Q: The target is Prophage pi2 protein 02: MDKFDKMSQKNPDLAPYIEQLKKAGVSDTFGTKKEVKQLPQVMRENEIISFATSGFVDGDTVLIVITNFRLFFLNNGMIFGKKFTEFPLDKITDLTYSQKLLLANVSFSSGFSRVEVKNINKKDVPILVDKIKLSILKNKSVTADINDTSIADELKKFKELLDLGAITQEEFEIQKSKLLK

The starting minibinder is: QTYNIAESYREYLKDWEENSTMSLSEFRDELAKEFAAGFQFEKDGYAEFFEENGTLYFRPDDFDEDDEDDDDQ

Predicted structure:
């Protein structure tokens, strides 16, 4: 039984979010297991997890979560007065990442501040960045077009990302497959 | 996923040579910080360094809190 199944059994309120993590392909949130257990307290109505991983922000290990509403950081000290930090999707700009010797970093601007997340697993950083970009793009589409967003419209957006070199052909085929289920 | 440290170093070095304004001294300091972070991950049980057939690897651990270390808590 994998660790997510054990967590779901012990914490029924957590089960819906564990399912979302598994569906998103999250395999490991090592170092942030306690933060995963706090998801029911911070997730909003109709909020869906697109990806999650672990990182290091301002001296703290945090769970990094990207959803259809926001990017947020969660650490175990939240109950004892440590900060819960969130960034609405329309406040994230200039998103970049770097792969270093052992680990990877992501940075972005929010307002006039630069935010850096360090020590992310190198395999997770491209996925995290892609999911943040896709969530931002979907957020713009939802606010501009409330009508039925057609599969063709979504494929067009991914095709544009492919043509710009923001995603690979393999990534495009994966997203196309998900949309055409 | 497992990373070959020598290969990762060659990529990191190439990026430094082509794209960075860091001095050699600063680059060496950054390397030391990278290994310090990696060793802290290993100490915390989040990753491991290991050798296989004379090659050094770094593996972030997919699986971390099983079992036998739960000694009466």
């Amino acid at each position: 039984m994998d660790k997510f199944d054990k967590m779901s059994q012990k914490n029924p309120d957590l089960a819906p979010y564990i399912e979302q993590l598994k569906k998103a392909g999250v395999s490991d949130t090592f170092g942030t297991k306690k933060e995963v257990k706090q998801l029911p307290q911070v997730m909003r109505e109709n909020e869906i997890i697109s990806f999650a991983t672990s990182g290091f922000v301002d001296g703290d290990t945090v769970l990094i979560v990207i959803t259809n509403f926001r990017l947020f950081f969660l650490n175990n000290g939240m109950i004892f007065g440590k900060k819960f930090t969130e960034f609405p999707l329309d406040k994230i700009t200039d998103l970049t990442y770097s792969q270093k010797l052992l680990l990877a970093n992501v940075s972005f601007s929010s307002g006039f501040s630069r935010v850096e997340v360090k020590n992310i697993n190198k395999k997770d950083v491209p996925i995290l960045v892609d999911k943040i970009k896709l969530s931002i793009l979907k957020n713009k589409s939802v606010t501009a077009d409330i009508n039925d967003t057609s599969i063709a419209d979504e494929l067009k957006k991914f095709k544009e990302l492919l043509d710009l070199g923001a995603i690979t052909q393999e990534e495009f085929e994966i997203q196309k497959s998900k949309l055409l289920k | 996923q497992t990373y070959n440290i020598a290969e990762s170093y060659r990529e990191y070095l190439k990026d430094w040579e082509e794209n960075s304004t860091m001095s050699l001294s600063e680059f060496r300091d950054e390397l030391a910080k990278e290994f310090a972070a990696g060793f802290q991950f290993e100490k915390d049980g989040y990753a491991e360094f290991f050798e296989e057939n004379g090659t050094l690897y770094f593996r972030p651990d997919d699986f971390d809190e099983d079992d036998e270390d739960d000694d009466d808590q």

Where do they meet?

A: The site centres on the target's K100, L101 and L102 loop, with L103, N121 and F30 nearby. The binder's two helices and several strand residues gather around these leucines, while its E34 hydrogen-bonds to the loop's backbone. All structures and binding outcomes here are computed, not measured.

Q: What comes of the first step, S8→W in the binder's first helix with P60→V in its third strand?

A: Predicted binding is far weaker, with no reliable pose. Binder S8 rests against target L101, and P60 against target N121. Tryptophan may be too bulky for the serine's place, but either substitution could be responsible.

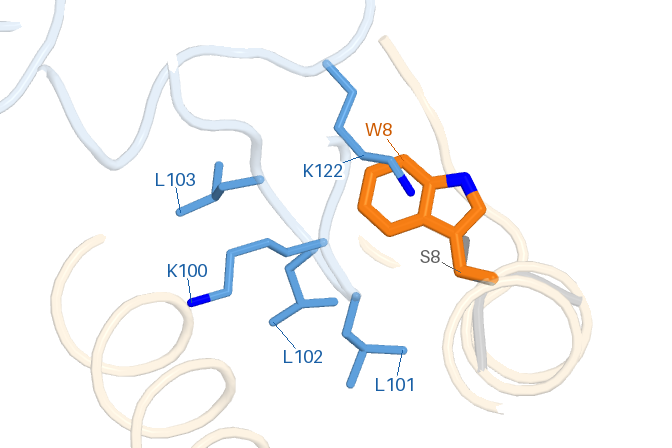
S8→W is overlaid on the earlier pose near target L101 and K122, with the old side chain gray, the new orange and target residues blue. Each close-up shows one of several predicted models, with close polar atoms joined by dashes; the description keeps to bonds found in a majority of the models.

Q: What about D64→K, in the binder's acidic tail?

A: It brings a predicted gain and is kept. Aspartate only grazes target K3, and lysine finds no lasting partner. Binder I5 now meets target L102, while binder D62 loses a backbone hydrogen bond to target K3. These shifts don't clearly explain the gain.

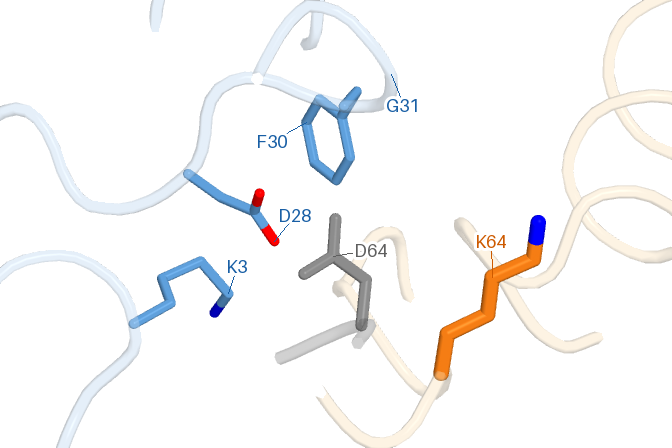
D64→K is shown near target K3 and D28.

Q: And G38→L, in the second helix?

A: Predicted binding is about unchanged, so glycine stays. Leucine reaches target L102 and L103, where glycine merely brushes L102. However, binder E30 and E34 lose their salt bridges to target K100, perhaps offsetting the added packing.

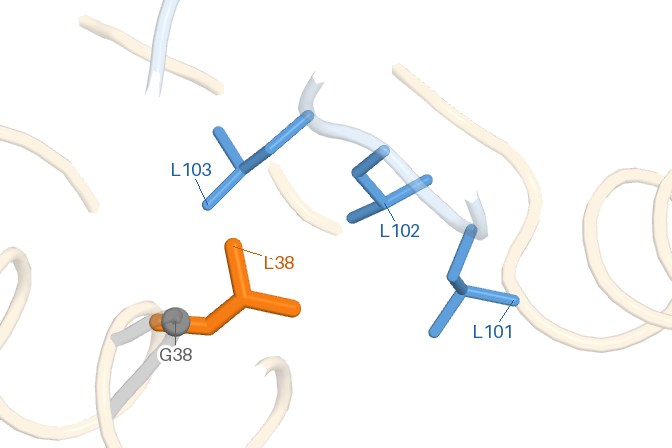
G38→L is shown beside target L102 and L103.

Q: How does I5→L in the first helix fare with F58→M in the third strand?

A: The pair is predicted to be very damaging, and no dependable complex emerges. Both original residues touch target L102. Their replacements are also hydrophobic, suggesting that shape matters at one position or both.

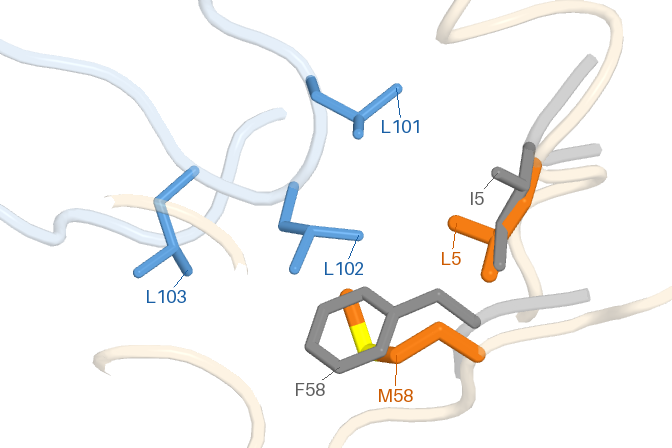
I5→L and F58→M are shown around target L102.

Q: What does P60→F do alone?

A: It causes a large predicted loss. Proline lies against target N121, but the variant cannot be placed reliably, so contacts don't reveal why phenylalanine fares badly in this design.

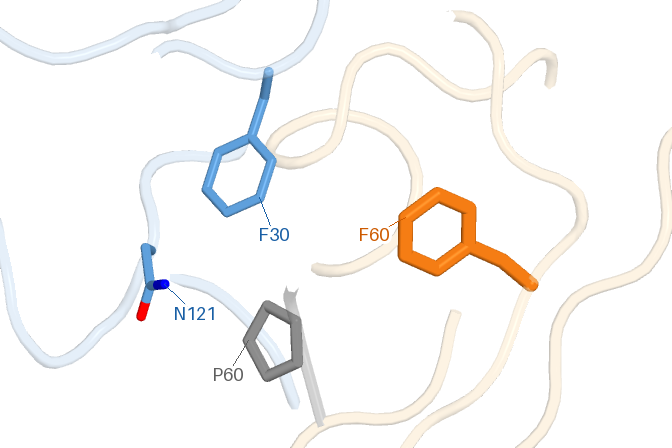
P60→F is overlaid on the earlier pose near target F30 and N121.

Q: What about I5→H, with D71→S in the tail?

A: This variant is predicted to bind far more weakly and has no settled pose. Binder D71 has no regular partner, whereas I5 touches target L102. Polar histidine beside that leucine is the likelier culprit, though it isn't tested alone.

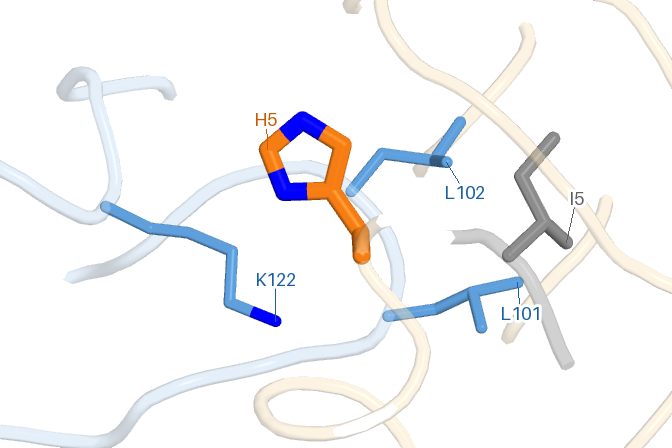
I5→H is overlaid on the earlier pose near target L102.

Q: And A37→I in the second helix, with P60→T?

A: Predicted binding is stronger, and both join D64→K in the best design so far. Where proline simply leans on target N121, threonine hydrogen-bonds to target D28 and N121 and touches F30. Isoleucine, like alanine, only skims target L103 and N119. The contacts point to threonine, with its hydroxyl and methyl groups, but cannot assign the credit.

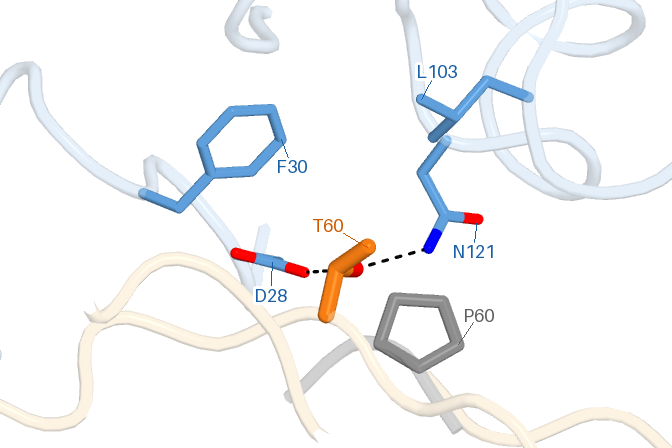
P60→T is shown among target D28, F30 and N121.

Q: How does G38→L behave on this new background?

A: It is predicted to be tolerated, without a clear gain, and isn't kept. Leucine again covers target L102 and L103, but binder S8 loses hydrogen bonds to target K122 and the L101 backbone, possibly an even trade.

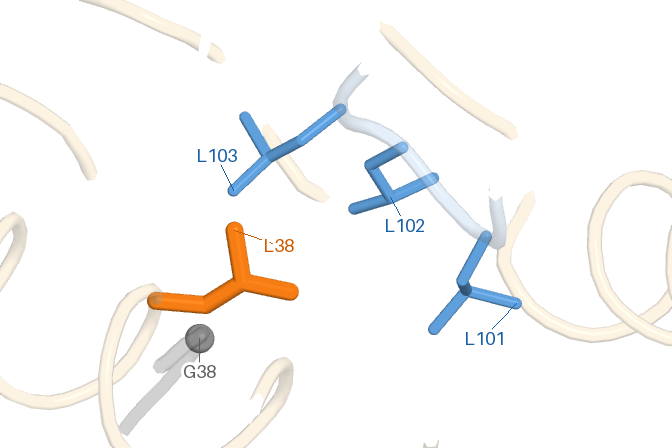
G38→L is shown with target L101, L102 and L103.

Q: What follows from F41→H in the second helix and D66→W in the tail?

A: Predicted binding is greatly reduced, leaving no trustworthy pose. Binder F41 spans target F30, F56, L103 and N119, a largely hydrophobic patch that histidine probably suits less well. Binder D66 has no stable contact, though its replacement could also matter.

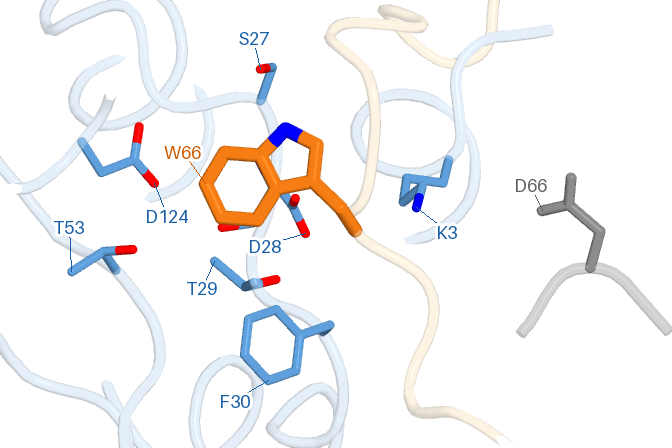
D66→W is overlaid on the earlier pose near target K3, D28 and F30.

Q: What about Y12→D in the first helix, with I37→H?

A: The predicted loss is large, and the binder's placement becomes uncertain. Its Y12 lies against target K100 and L101, offering a broad surface that aspartate lacks. Binder I37 is only at the fringe of target L103 and N119, but the two effects can't be separated.

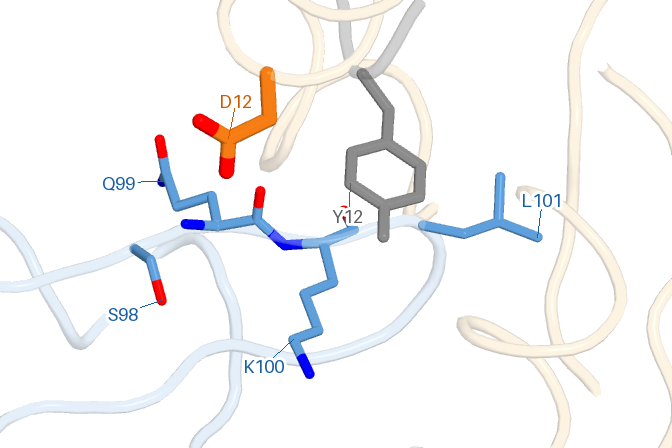
Y12→D is overlaid on the earlier pose near target K100 and L101.

Q: And R10→K in the first helix, with Y46→R in a loop?

A: Predicted binding is much weaker. Binder position 10 has no steady contact either way. Tyrosine sits against target F30, G31 and F56, while arginine instead hydrogen-bonds to target T61 and the F30 backbone. Those bonds seem a poor exchange for aromatic packing.

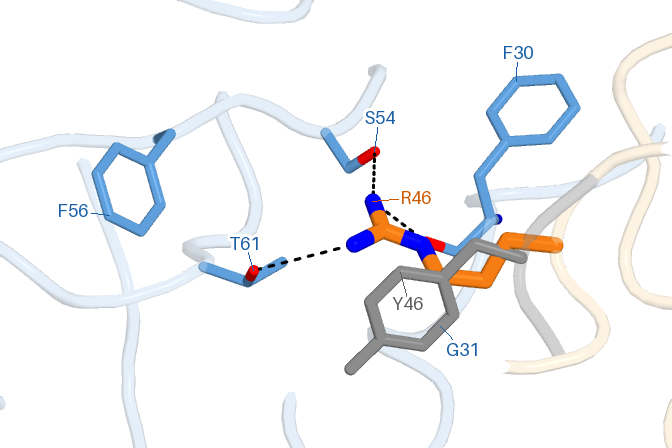
Y46→R is shown near target F30, F56 and T61.

Q: What happens with D61→G and D69→G, both in the tail?

A: Together they are predicted to be highly damaging, with no convincing pose. Binder D61 forms a salt bridge with target K3, despite lying near the acidic target D28, and binder D69 pairs with target K33. Lost charge pairing or glycine's flexibility could explain the result.

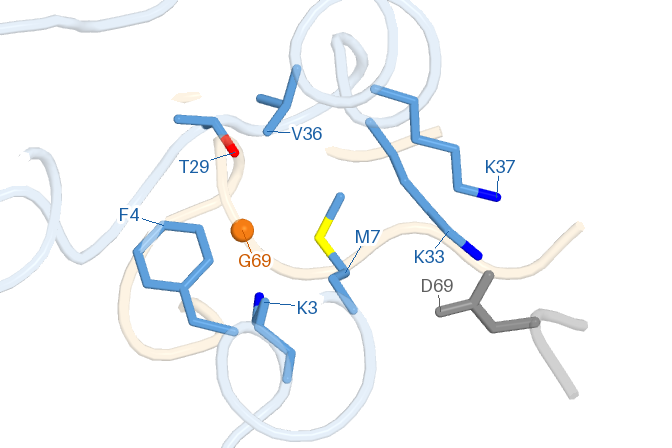
D69→G is overlaid on the earlier pose near target K33 and K37.

Q: And D71→L, further along?

A: Predicted binding is essentially unchanged, so aspartate stays. It hardly reaches target K10, and leucine makes no lasting contact, consistent with a peripheral position.

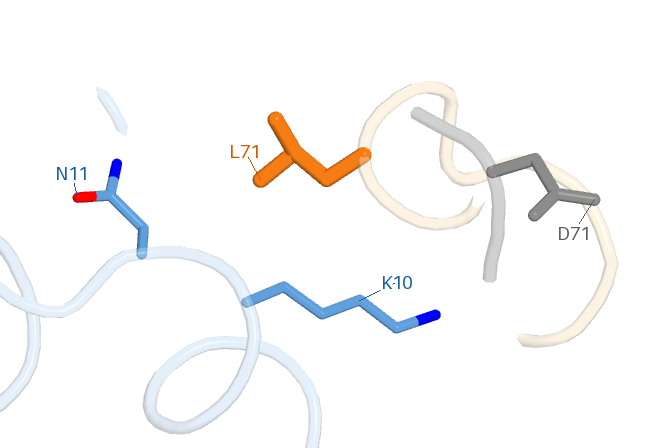
D71→L is shown near target K10 and N11, with the old binder overlaid on the new pose.

Q: How do E34→F and I37→T fare in the second helix?

A: They bring a large predicted loss and no reliable complex. Binder E34 hydrogen-bonds to the backbone of target L101, L102 and L103, which phenylalanine's side chain cannot do. That probably matters more than binder I37's faint contacts, though neither substitution is isolated.

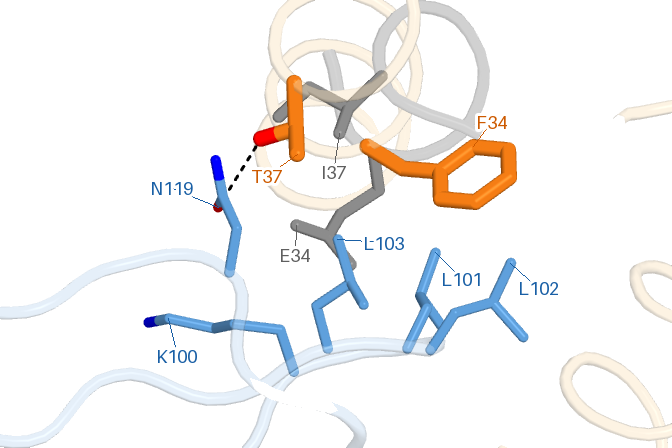
E34→F and I37→T are shown beside target K100 through L103 and N119.

Q: What about Y46→W alone?

A: The design is predicted to bind far more weakly, and its pose is unresolved. Tyrosine fits against target F30, G31 and F56. Tryptophan is aromatic too, so its larger ring system or missing hydroxyl may be the problem.

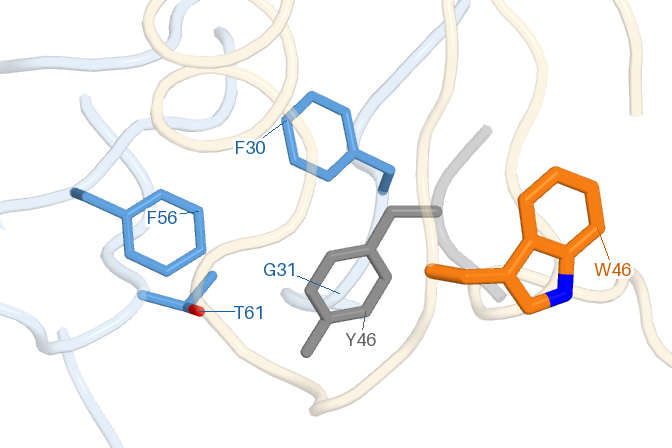
Y46→W is overlaid on the earlier pose near target F30, G31 and F56.

Q: What if G38→L comes with T60→F?

A: Predicted binding is improved, making this the best design so far. Leucine adds packing against target L102 and L103. Phenylalanine gives up threonine's hydrogen bonds but lies against target F30, L103 and N121. Since leucine alone is neutral and P60→F is predicted to be damaging earlier, the ring may depend on its surroundings, perhaps binder L38 or I37.

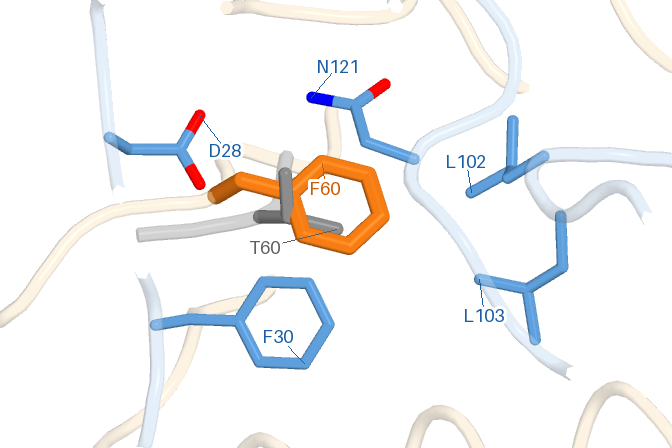
T60→F is shown among target F30, L103 and N121.

Q: And Y46→R with F60→I?

A: This step is a predicted loss. Arginine touches target F30 and hydrogen-bonds to its backbone, but loses tyrosine's contact with target G31. Isoleucine keeps target F30 and N121 but misses L103, and binder F41 leaves target F56. Thinner hydrophobic coverage is a plausible cause.

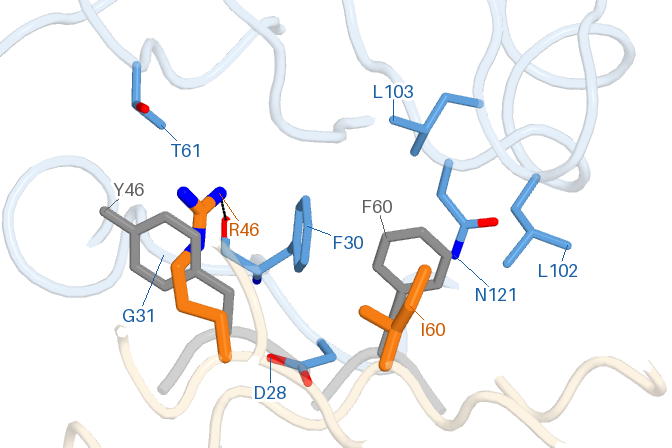
Y46→R and F60→I are shown near target F30, G31 and L103.

Q: Which design is best overall?

A: The one carrying A37→I, G38→L, P60→F and D64→K, which has a confidently modelled interface and is predicted to bind far more tightly than the start: QTYNIAESYREYLKDWEENSTMSLSEFRDELAKEFAILFQFEKDGYAEFFEENGTLYFRFDDFKEDDEDDDDQ

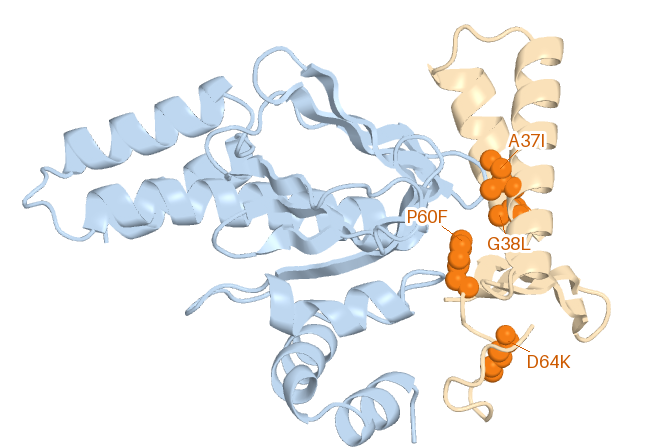
The final complex shows the target in pale blue and the binder in pale orange, with side chains that differ from the start as orange spheres.

Q: What does this target want from a binder?

A: The predictions favor closely fitted hydrophobic cover for target L101, L102 and L103, supplied by binder I5, Y12, F35, I37, L38 and F58, with a small S8 alongside. Binder E34 provides a carboxylate for those leucines' backbone, and binder Y3 hydrogen-bonds along target N121 to K123. Around target F30, they favor the binder's aromatic F41 and Y46, plus F60 when I37 and L38 are present. The binder's acidic D61, D62 and D69 pair with target lysines.

They disfavor tryptophan at binder position 46. On the less certain evidence of paired substitutions, they also disfavor arginine there, bulk at 8, histidine at 5 or 41, aspartate at 12, and removing the acids at 34, 61 and 69.